Interviewer: The target is a bacterial cupin type-2 domain-containing protein, possibly a single domain of it: MTVGWATFPAGSSPPGHLHPTQEEIIFVTSGNGELVTPEGSVSLKSGTTVYIPIGLHHSTVSHGPGPLEMVTSFSPPVVPGSYEEVDDNKH

The starting binder is a nanobody of 121 residues: QVQLQESGGGLVQAGGSLRLSCAASGRGLRVLRMGWYRQAPGKERELVATIINEENPNYADSVRGRFTIARDNAKNTVYLQMNSLNPEDTAVYYCNANFIDEEDRYLYSYWGQGTQVTVSS

In silico complex, binder last:
């Protein structure tokens, strides 16, 4: 399992991506936002936990005020030699 | 190319109303979400309202009960009805939309040019 910390500036709406080999759990620690997928969206606020399956396109939208912050967890873990190539829908 | 065209901004007195609209156009893309953000001078851009379809609005706390977002899916157009305006609502209002290309499965985000709303006391 790989665990990280993510911060999204207020009022940001980046392009989406997917994880071709990892599933992801996110836990929102602070801020307000929205997770956008082709099948719908989920409101993000402190205490929100989301499971993102392998291969699901998603984008993290930060509404403000203040940044959207979260703990991210990936399974299986990112290993040496493969961790730098998270597929970002660019083939 | 996707185009977002905002309209409906202007100058209004406190307590007044305005209606913003944003029309999205583009080919081969499915619109997933549309929303309004605003940015006042010297402040961060912040959510005003967002809507996934005609039925799932979400509002910033600062505008809840005063602003109403609605979406016309047939026209790919989102509207923001702003009532009970006060000087703190003065900002540039930006339309934002998330799209997916059904062929390459890429999720896009696009922003309008912005429309000025000015509320005088």
């Amino acid at each position: 399992m790989t665990v990280g910390w993510a911060t999204f500036p207020a009022g940001s709406s980046p392009p989406g991506h997917l994880h071709p080999t990892q599933e992801e759990i996110i836990f929102v620690t602070s801020g307000n936002g929205e997770l956008v997928t082709p099948e719908g969206s989920v409101s993000l606020k402190s205490g929100t936990t989301v499971y993102i399956p392998i291969g699901l396109h998603h984008s993290t939208v930060s509404h403000g005020p203040g940044p959207l912050e979260m703990v991210t967890s990936f399974s299986p873990p990112v290993v040496p030699g493969s961790y730098e190539e998270v597929d970002d829908n660019k083939h | 190319q996707v185009q977002l065209q905002e309209s409906g901004g202007g100058l209004v007195q406190a307590g007044g109303s305005l209606r913003l609209s944003c029309a999205a156009s583009g080919r081969g893309l499915r619109v997933l979400r549309m929303g309004w953000y605003r940015q006042a001078p010297g402040k961060e851009r912040e959510l005003v309202a967002t809507i996934i379809n005609e039925e799932n609005p979400n509002y910033a706390d600062s505008v809840r009960g005063r602003f109403t977002i609605a979406r016309d899916n047939a026209k790919n157009t989102v509207y923001l009805q702003m009532n009970s305006l006060n000087p703190e609502d003065t900002a540039v209002y930006y339309c934002n939309a998330n799209f997916i290309d059904e062929e390459d499965r890429y999720l896009y985000s696009y922003w309008g040019q912005g429309t000025q709303v000015t509320v005088s006391s």

Which part of the target are we discussing?

Designer: A surface of strand residues, including Glu34, Val36, Gly40, Ser41 and Ser59, and loop residues such as Ser13 to Gly16, Pro38 and His57. Numbering runs sequentially along each chain, with no antibody scheme. All structures and binding effects here are computed, not measured.

Interviewer: Does Leu107Phe, in CDR3, undermine the starting design?

Designer: The start has no reliable placement on the target, so Leu107 has no assignable contacts. Yes, predicted binding is weaker. The variant cannot be placed either, leaving the cause unclear, and the start remains the current lead.

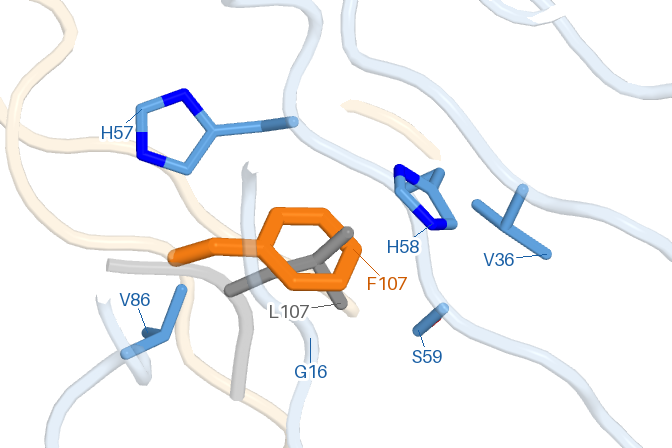
Leu107Phe, with the old side chain gray, the new one orange, and target residues including Gly16, Val36 and His58 blue. Throughout, dashed lines are the polar contacts of just the one model drawn; some don't hold up in repeat predictions, and the text doesn't count them.

Interviewer: What is the impact of Asp104Leu, also in CDR3?

Designer: The aspartate's partners are likewise unknown. Computed binding strength decreases, so Asp104 stays. A charge gives way to a hydrophobic group, but there is no dependable pose to explain the loss.

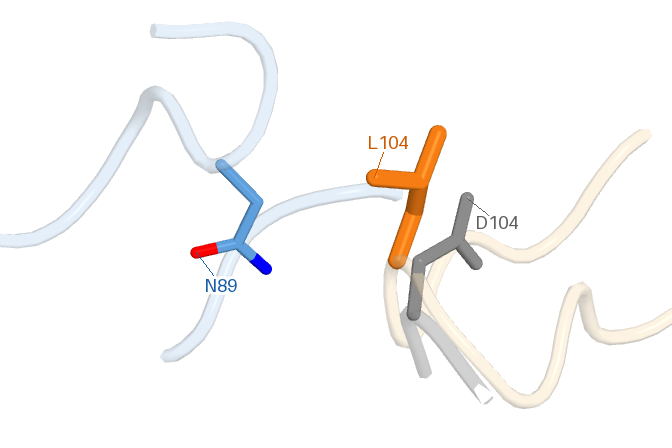
Asp104Leu with target Asn89.

Interviewer: Is Leu32Val, in CDR1, deleterious?

Designer: Leu32 has no defined contacts to lose. The substitution is predicted to be advantageous, and this becomes the current lead. The nanobody now takes a definite position, with Val32 against target Gly40. Glycine leaves its backbone exposed, and the shorter valine may let CDR1 settle closer to it.

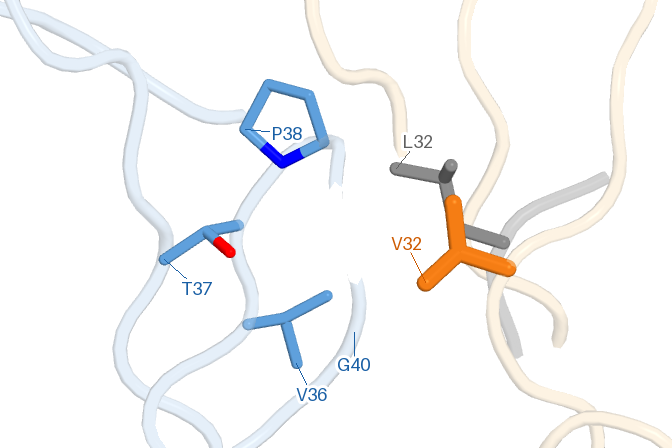
Leu32Val with target Val36, Thr37, Pro38 and Gly40.

Interviewer: Tell me if Thr50Arg, in CDR2, compromises binding.

Designer: Thr50 only grazes target Glu34 and His63. Yes, modelled binding is severely compromised, and the pose becomes uncertain. Arginine might seem a natural partner for the glutamate, but this design apparently cannot accommodate it. The current lead stands.

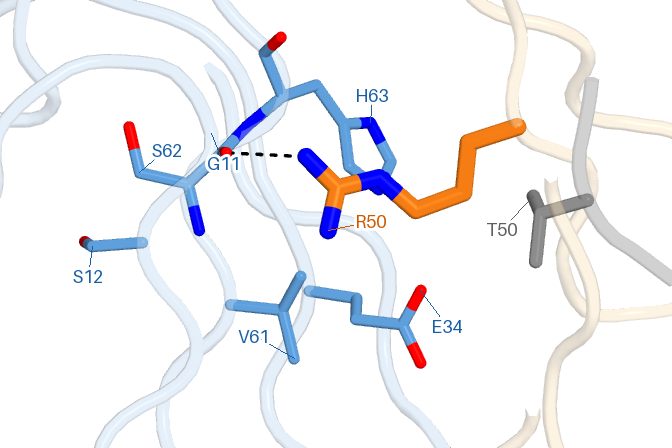
Thr50Arg with target Glu34, Val61 and His63.

Interviewer: In what direction, if any, does Arg33His move binding?

Designer: Arg33, in CDR1, forms a salt bridge with target Glu34. The prediction moves sharply downward, and no clear pose remains. Histidine is shorter and mostly uncharged, so it probably cannot sustain that pairing. Arg33 is kept.

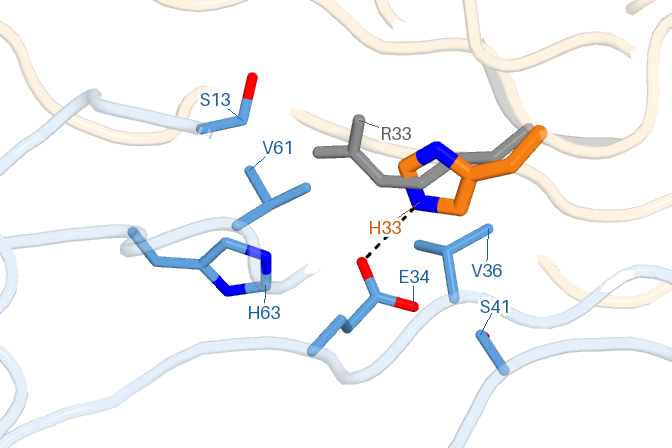
Arg33His with target Glu34, Val36 and Ser41.

Interviewer: Does Tyr106Leu raise, lower or preserve binding?

Designer: Tyr106, in CDR3, hydrogen-bonds to the target's Gly16 backbone and rests against its His57 and Val86. The substitution lowers predicted binding and is dropped. The placement becomes unreliable, perhaps because leucine gives up the hydroxyl and ring with nothing to compensate.

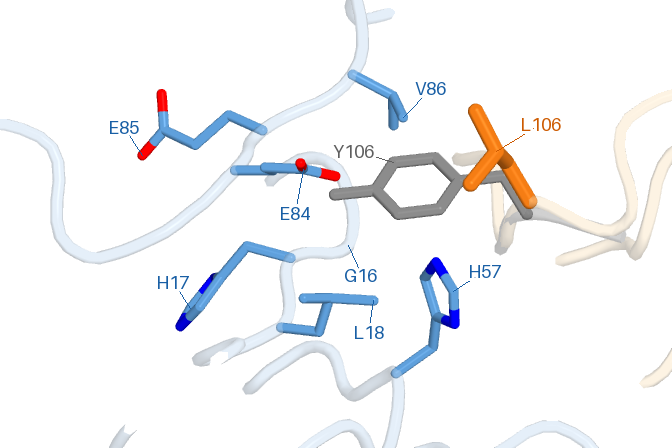
Tyr106Leu with target Gly16, His57 and Val86.

Interviewer: Does Asp101Thr + Leu107Asn + Tyr108Arg + Ser109Phe undermine what the current lead does well?

Designer: All lie in CDR3. Asp101 hydrogen-bonds to target His91, and Tyr108 leans on target Val86 and His91. Leu107 pairs backbones with target Gly16 and meets target Val36, His58 and Ser59, while Ser109 hydrogen-bonds to target Ser13. Yes, the set badly undermines computed binding and is discarded. No firm pose survives. Making a hydrophobic contact polar at 107 may contribute, but no substitution can be singled out.

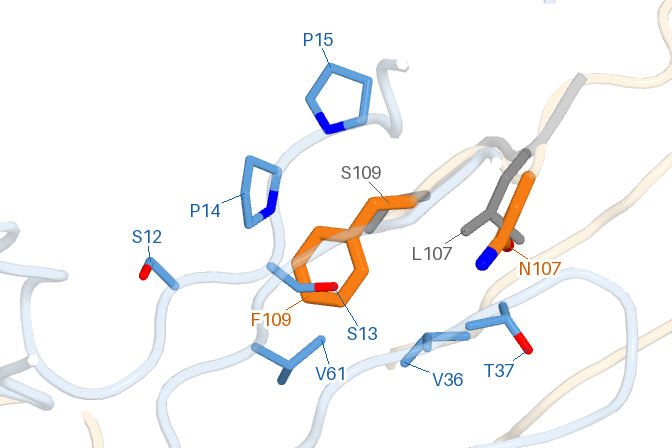
Leu107Asn + Ser109Phe, overlaid on the earlier pose, with target Ser13, Pro14 and Val36.

Interviewer: What does Phe99Asn + Tyr106Phe + Leu107Ser + Ser109Ile do to binding strength?

Designer: Phe99, also in CDR3, just brushes target His91, and the other three hold target Gly16, Ser13 and their surroundings as described. Predicted strength decreases greatly, so the current lead is unchanged. The variant has no settled position. Losing two hydroxyls and the leucine's hydrophobic surface could all matter.

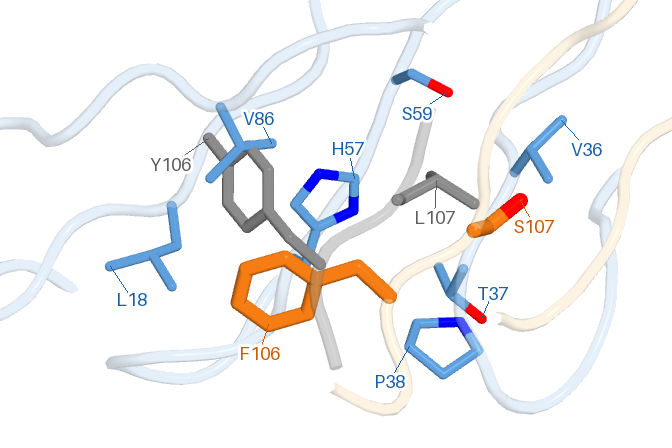
Tyr106Phe + Leu107Ser with target Val36, His57 and Ser59.

Interviewer: Is Ile52Asp + Asp104Thr + Tyr106Asp + Ser109Pro deleterious?

Designer: Ile52, in CDR2, lies against target Ser41, and Asp104 has no steady partner. Tyr106 and Ser109 bond to target Gly16 and Ser13, respectively. Yes, the combination is computed to be highly deleterious and is not kept. It cannot be placed reliably. Burying a new carboxylate could be costly, though the four effects are inseparable.

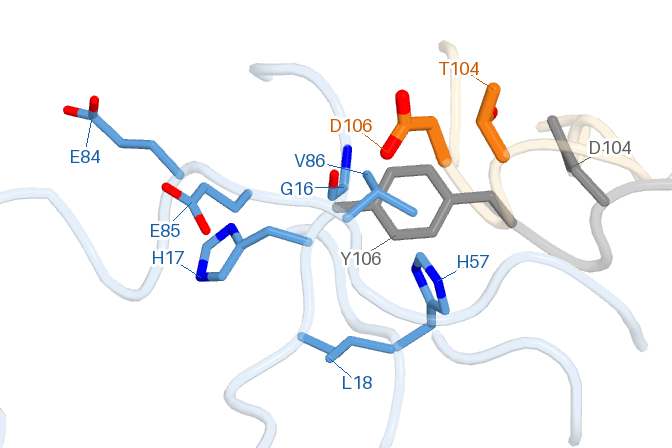
Asp104Thr + Tyr106Asp with target Gly16, His57 and Val86.

Interviewer: Does Ser109Lys alone compromise binding?

Designer: Ser109 hydrogen-bonds to both the backbone and side chain of target Ser13. Yes, expected binding suffers heavily, and the serine stays. The pose is no longer defined, suggesting that a long, charged side chain fits poorly against this target loop.

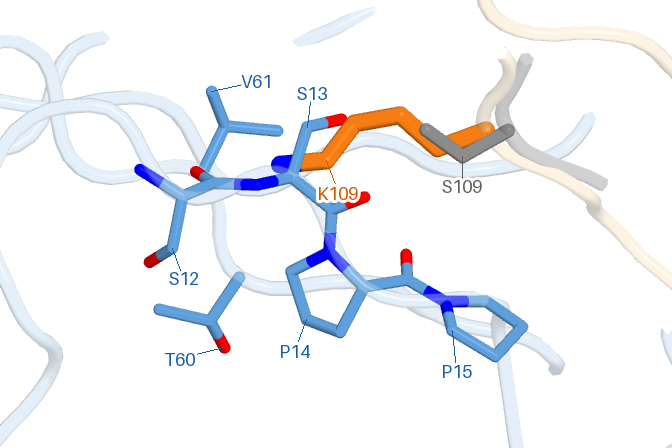
Ser109Lys, overlaid on the earlier pose, with target Ser13, Pro14 and Pro15.

Interviewer: Which way, if any, does Ile100Trp move binding?

Designer: Ile100, in CDR3, touches target Pro38. Predicted binding moves strongly upward, making this the current lead. Trp100 keeps that contact and reaches target His57, its broad ring probably bridging the two loops. Elsewhere, binder Val32 gains target Pro38, the backbone of binder Arg105 bonds to target His57, and binder Tyr106 trades target His57 for Pro15.

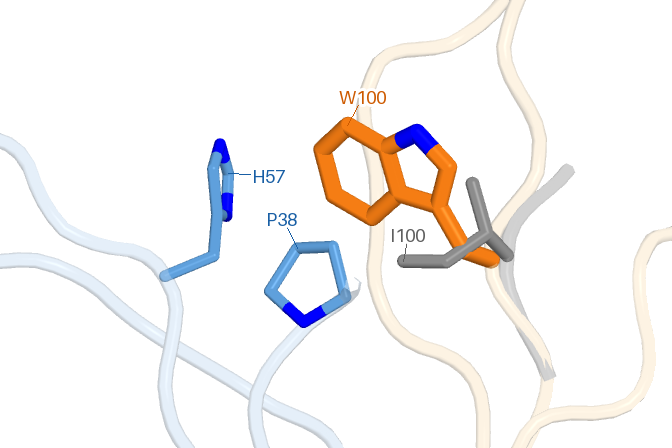
Ile100Trp with target Pro38 and His57.

Interviewer: Does Arg33Tyr + Ile52Asp + Asn98Tyr + Asp104Thr raise, lower or preserve binding?

Designer: Arg33 pairs with target Glu34, Ile52 meets target Ser41, and Asp104 now skims target Lys90. Asn98, in CDR3, hydrogen-bonds to target Ser13 and touches target Val36. The set lowers modelled binding steeply and is left behind. No trustworthy pose emerges. The lost salt bridge is a plausible cause, given Arg33His, but it is not isolated here.

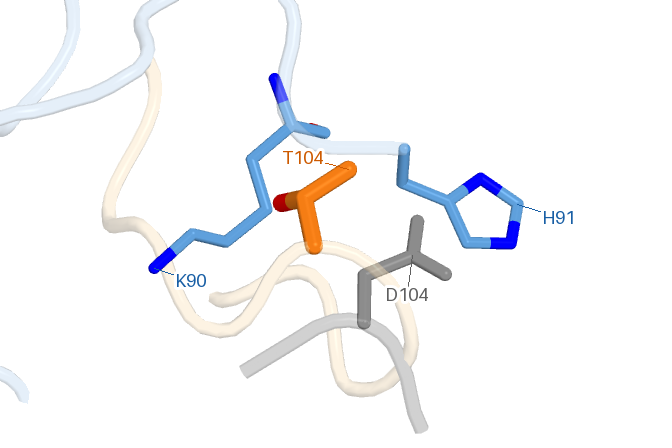
Asp104Thr, overlaid on the earlier pose, with target Lys90 and His91.

Interviewer: Does Thr50Arg + Asn98Tyr + Tyr106Asp + Ser109Pro undermine the current lead?

Designer: Thr50 still hardly reaches target Glu34 and His63. Asn98 and Ser109 both bond to target Ser13, and Tyr106 rests on target Pro15 and Lys90. No, the set is predicted to build on the current lead, and replaces it.

Arg50 forms a salt bridge with target Glu34 and a hydrogen bond with target Ser43. Tyr98 hydrogen-bonds to the target's Ser13, Ser59 and Pro14 backbone while covering its Val36 and Val61. Pro109 nestles against target Ser13 and Pro14. Asp106 has no steady partner, and binder Arg33 and Arg45 lose some packing.

Each substitution has appeared in a losing design, Thr50Arg on its own, so context matters. Perhaps Trp100 or the accompanying changes seat the nanobody so that the arginine fits. The credit belongs to the whole set.

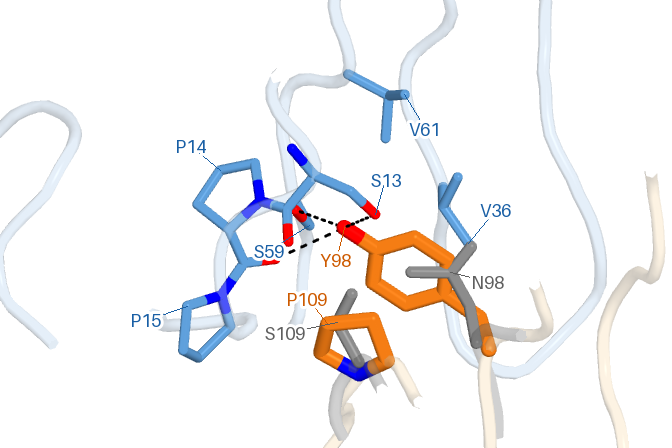
Asn98Tyr + Ser109Pro with target Ser13, Pro14, Val36, Ser59 and Val61.

Interviewer: How does Ile52Tyr affect binding strength?

Designer: Ile52 now sits against target Gly40 and Ser41. Computed strength decreases, so isoleucine stays. The tyrosine hydrogen-bonds to the target backbone from Pro38 to Gly40, and binder Arg30 gains a salt bridge with target Glu39. However, binder Val32 loses target Gly40, and binder Arg50 loses target Ser43. The larger ring may displace its neighbours at a cost the new bonds do not repay.

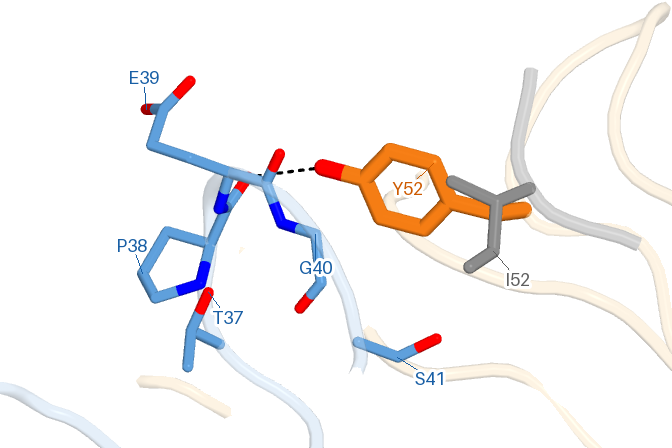
Ile52Tyr with target Pro38, Glu39, Gly40 and Ser41.

Interviewer: Is Val32Gln + Arg50Asn + Ile52His + Tyr98Thr deleterious?

Designer: Val32 and Ile52 cover target Pro38, Gly40 and Ser41, Arg50 holds target Glu34 and Ser43, and Tyr98 spans the target's Ser13 loop and nearby strands. Yes, it is strongly deleterious in the prediction, and the current lead stands. Gln32 meets target Val36 and Pro38, and Asn50 keeps only a hydrogen bond to target Glu34. His52 and Thr98 make just glancing contact. The loss probably reflects several anchors weakening together.

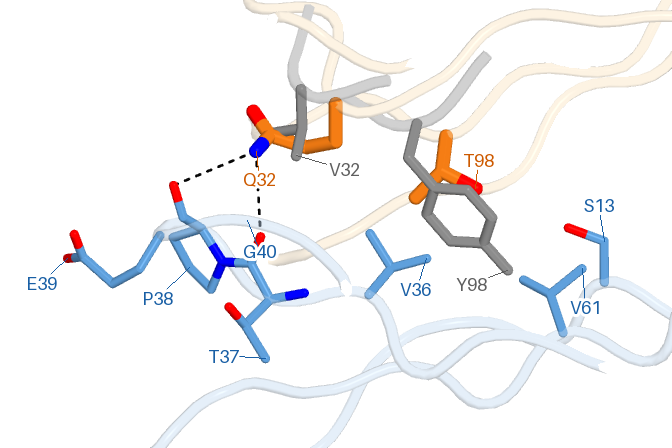
Val32Gln + Tyr98Thr with target Ser13, Val36, Pro38 and Gly40.

Interviewer: Tell me whether Pro109Gln compromises binding.

Designer: Pro109 lies against target Ser13 and Pro14. Yes, predicted binding is greatly compromised, so proline stays. Glutamine hydrogen-bonds to the target's Ser13 backbone but gives up its Pro14, and binder Arg50 loses target Ser43. Proline's compact shape and rigid backbone seem worth more than the added bond.

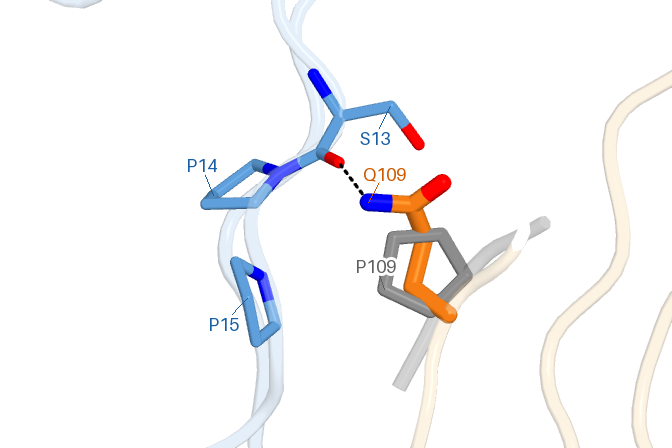
Pro109Gln with target Ser13, Pro14 and Pro15.

Interviewer: Which design is best overall?

Designer: The one carrying Leu32Val + Thr50Arg + Asn98Tyr + Ile100Trp + Tyr106Asp + Ser109Pro. It is predicted to bind far better than the start, with a confidently modelled interface. Its sequence is: QVQLQESGGGLVQAGGSLRLSCAASGRGLRVVRMGWYRQAPGKERELVARIINEENPNYADSVRGRFTIARDNAKNTVYLQMNSLNPEDTAVYYCNAYFWDEEDRDLYPYWGQGTQVTVSS

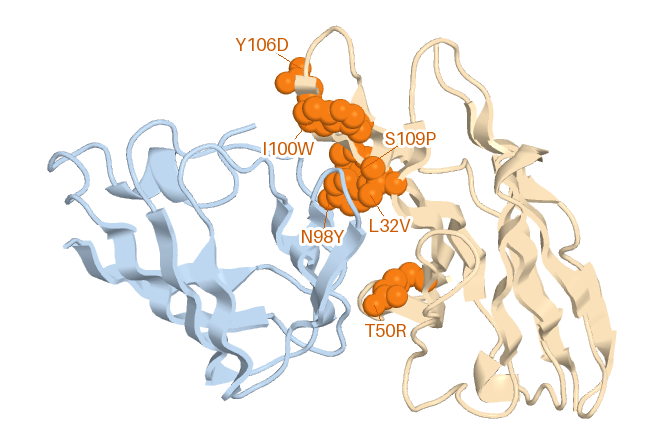
The whole final complex, with the target pale blue, the binder pale orange and side chains that differ from the start as orange spheres.

Interviewer: What does this target want from a binder?

Designer: In CDR3, the predictions favor a large aromatic at 100, across target Pro38 and His57, which is the clearest single gain. As part of a combination, they favor tyrosine at 98 and compact proline at 109 against the target's Ser13 loop. Binder Leu107 adds a backbone bond to target Gly16 and hydrophobic contact with target Val36.

In CDR1 and CDR2, they favor modest aliphatic side chains at 32 and 52 over target Gly40, and arginine at 33 facing target Glu34. A second arginine at 50 suits only some backgrounds. The binder's framework contributes too, with Arg45 and Leu47 pairing backbones with target Gly11 and His63.

The predictions argue against removing the charge at 33, placing aromatic bulk at 52 or 107, or putting a long side chain at 109. Extra hydrogen bonds are not expected to help when they cost an existing close fit.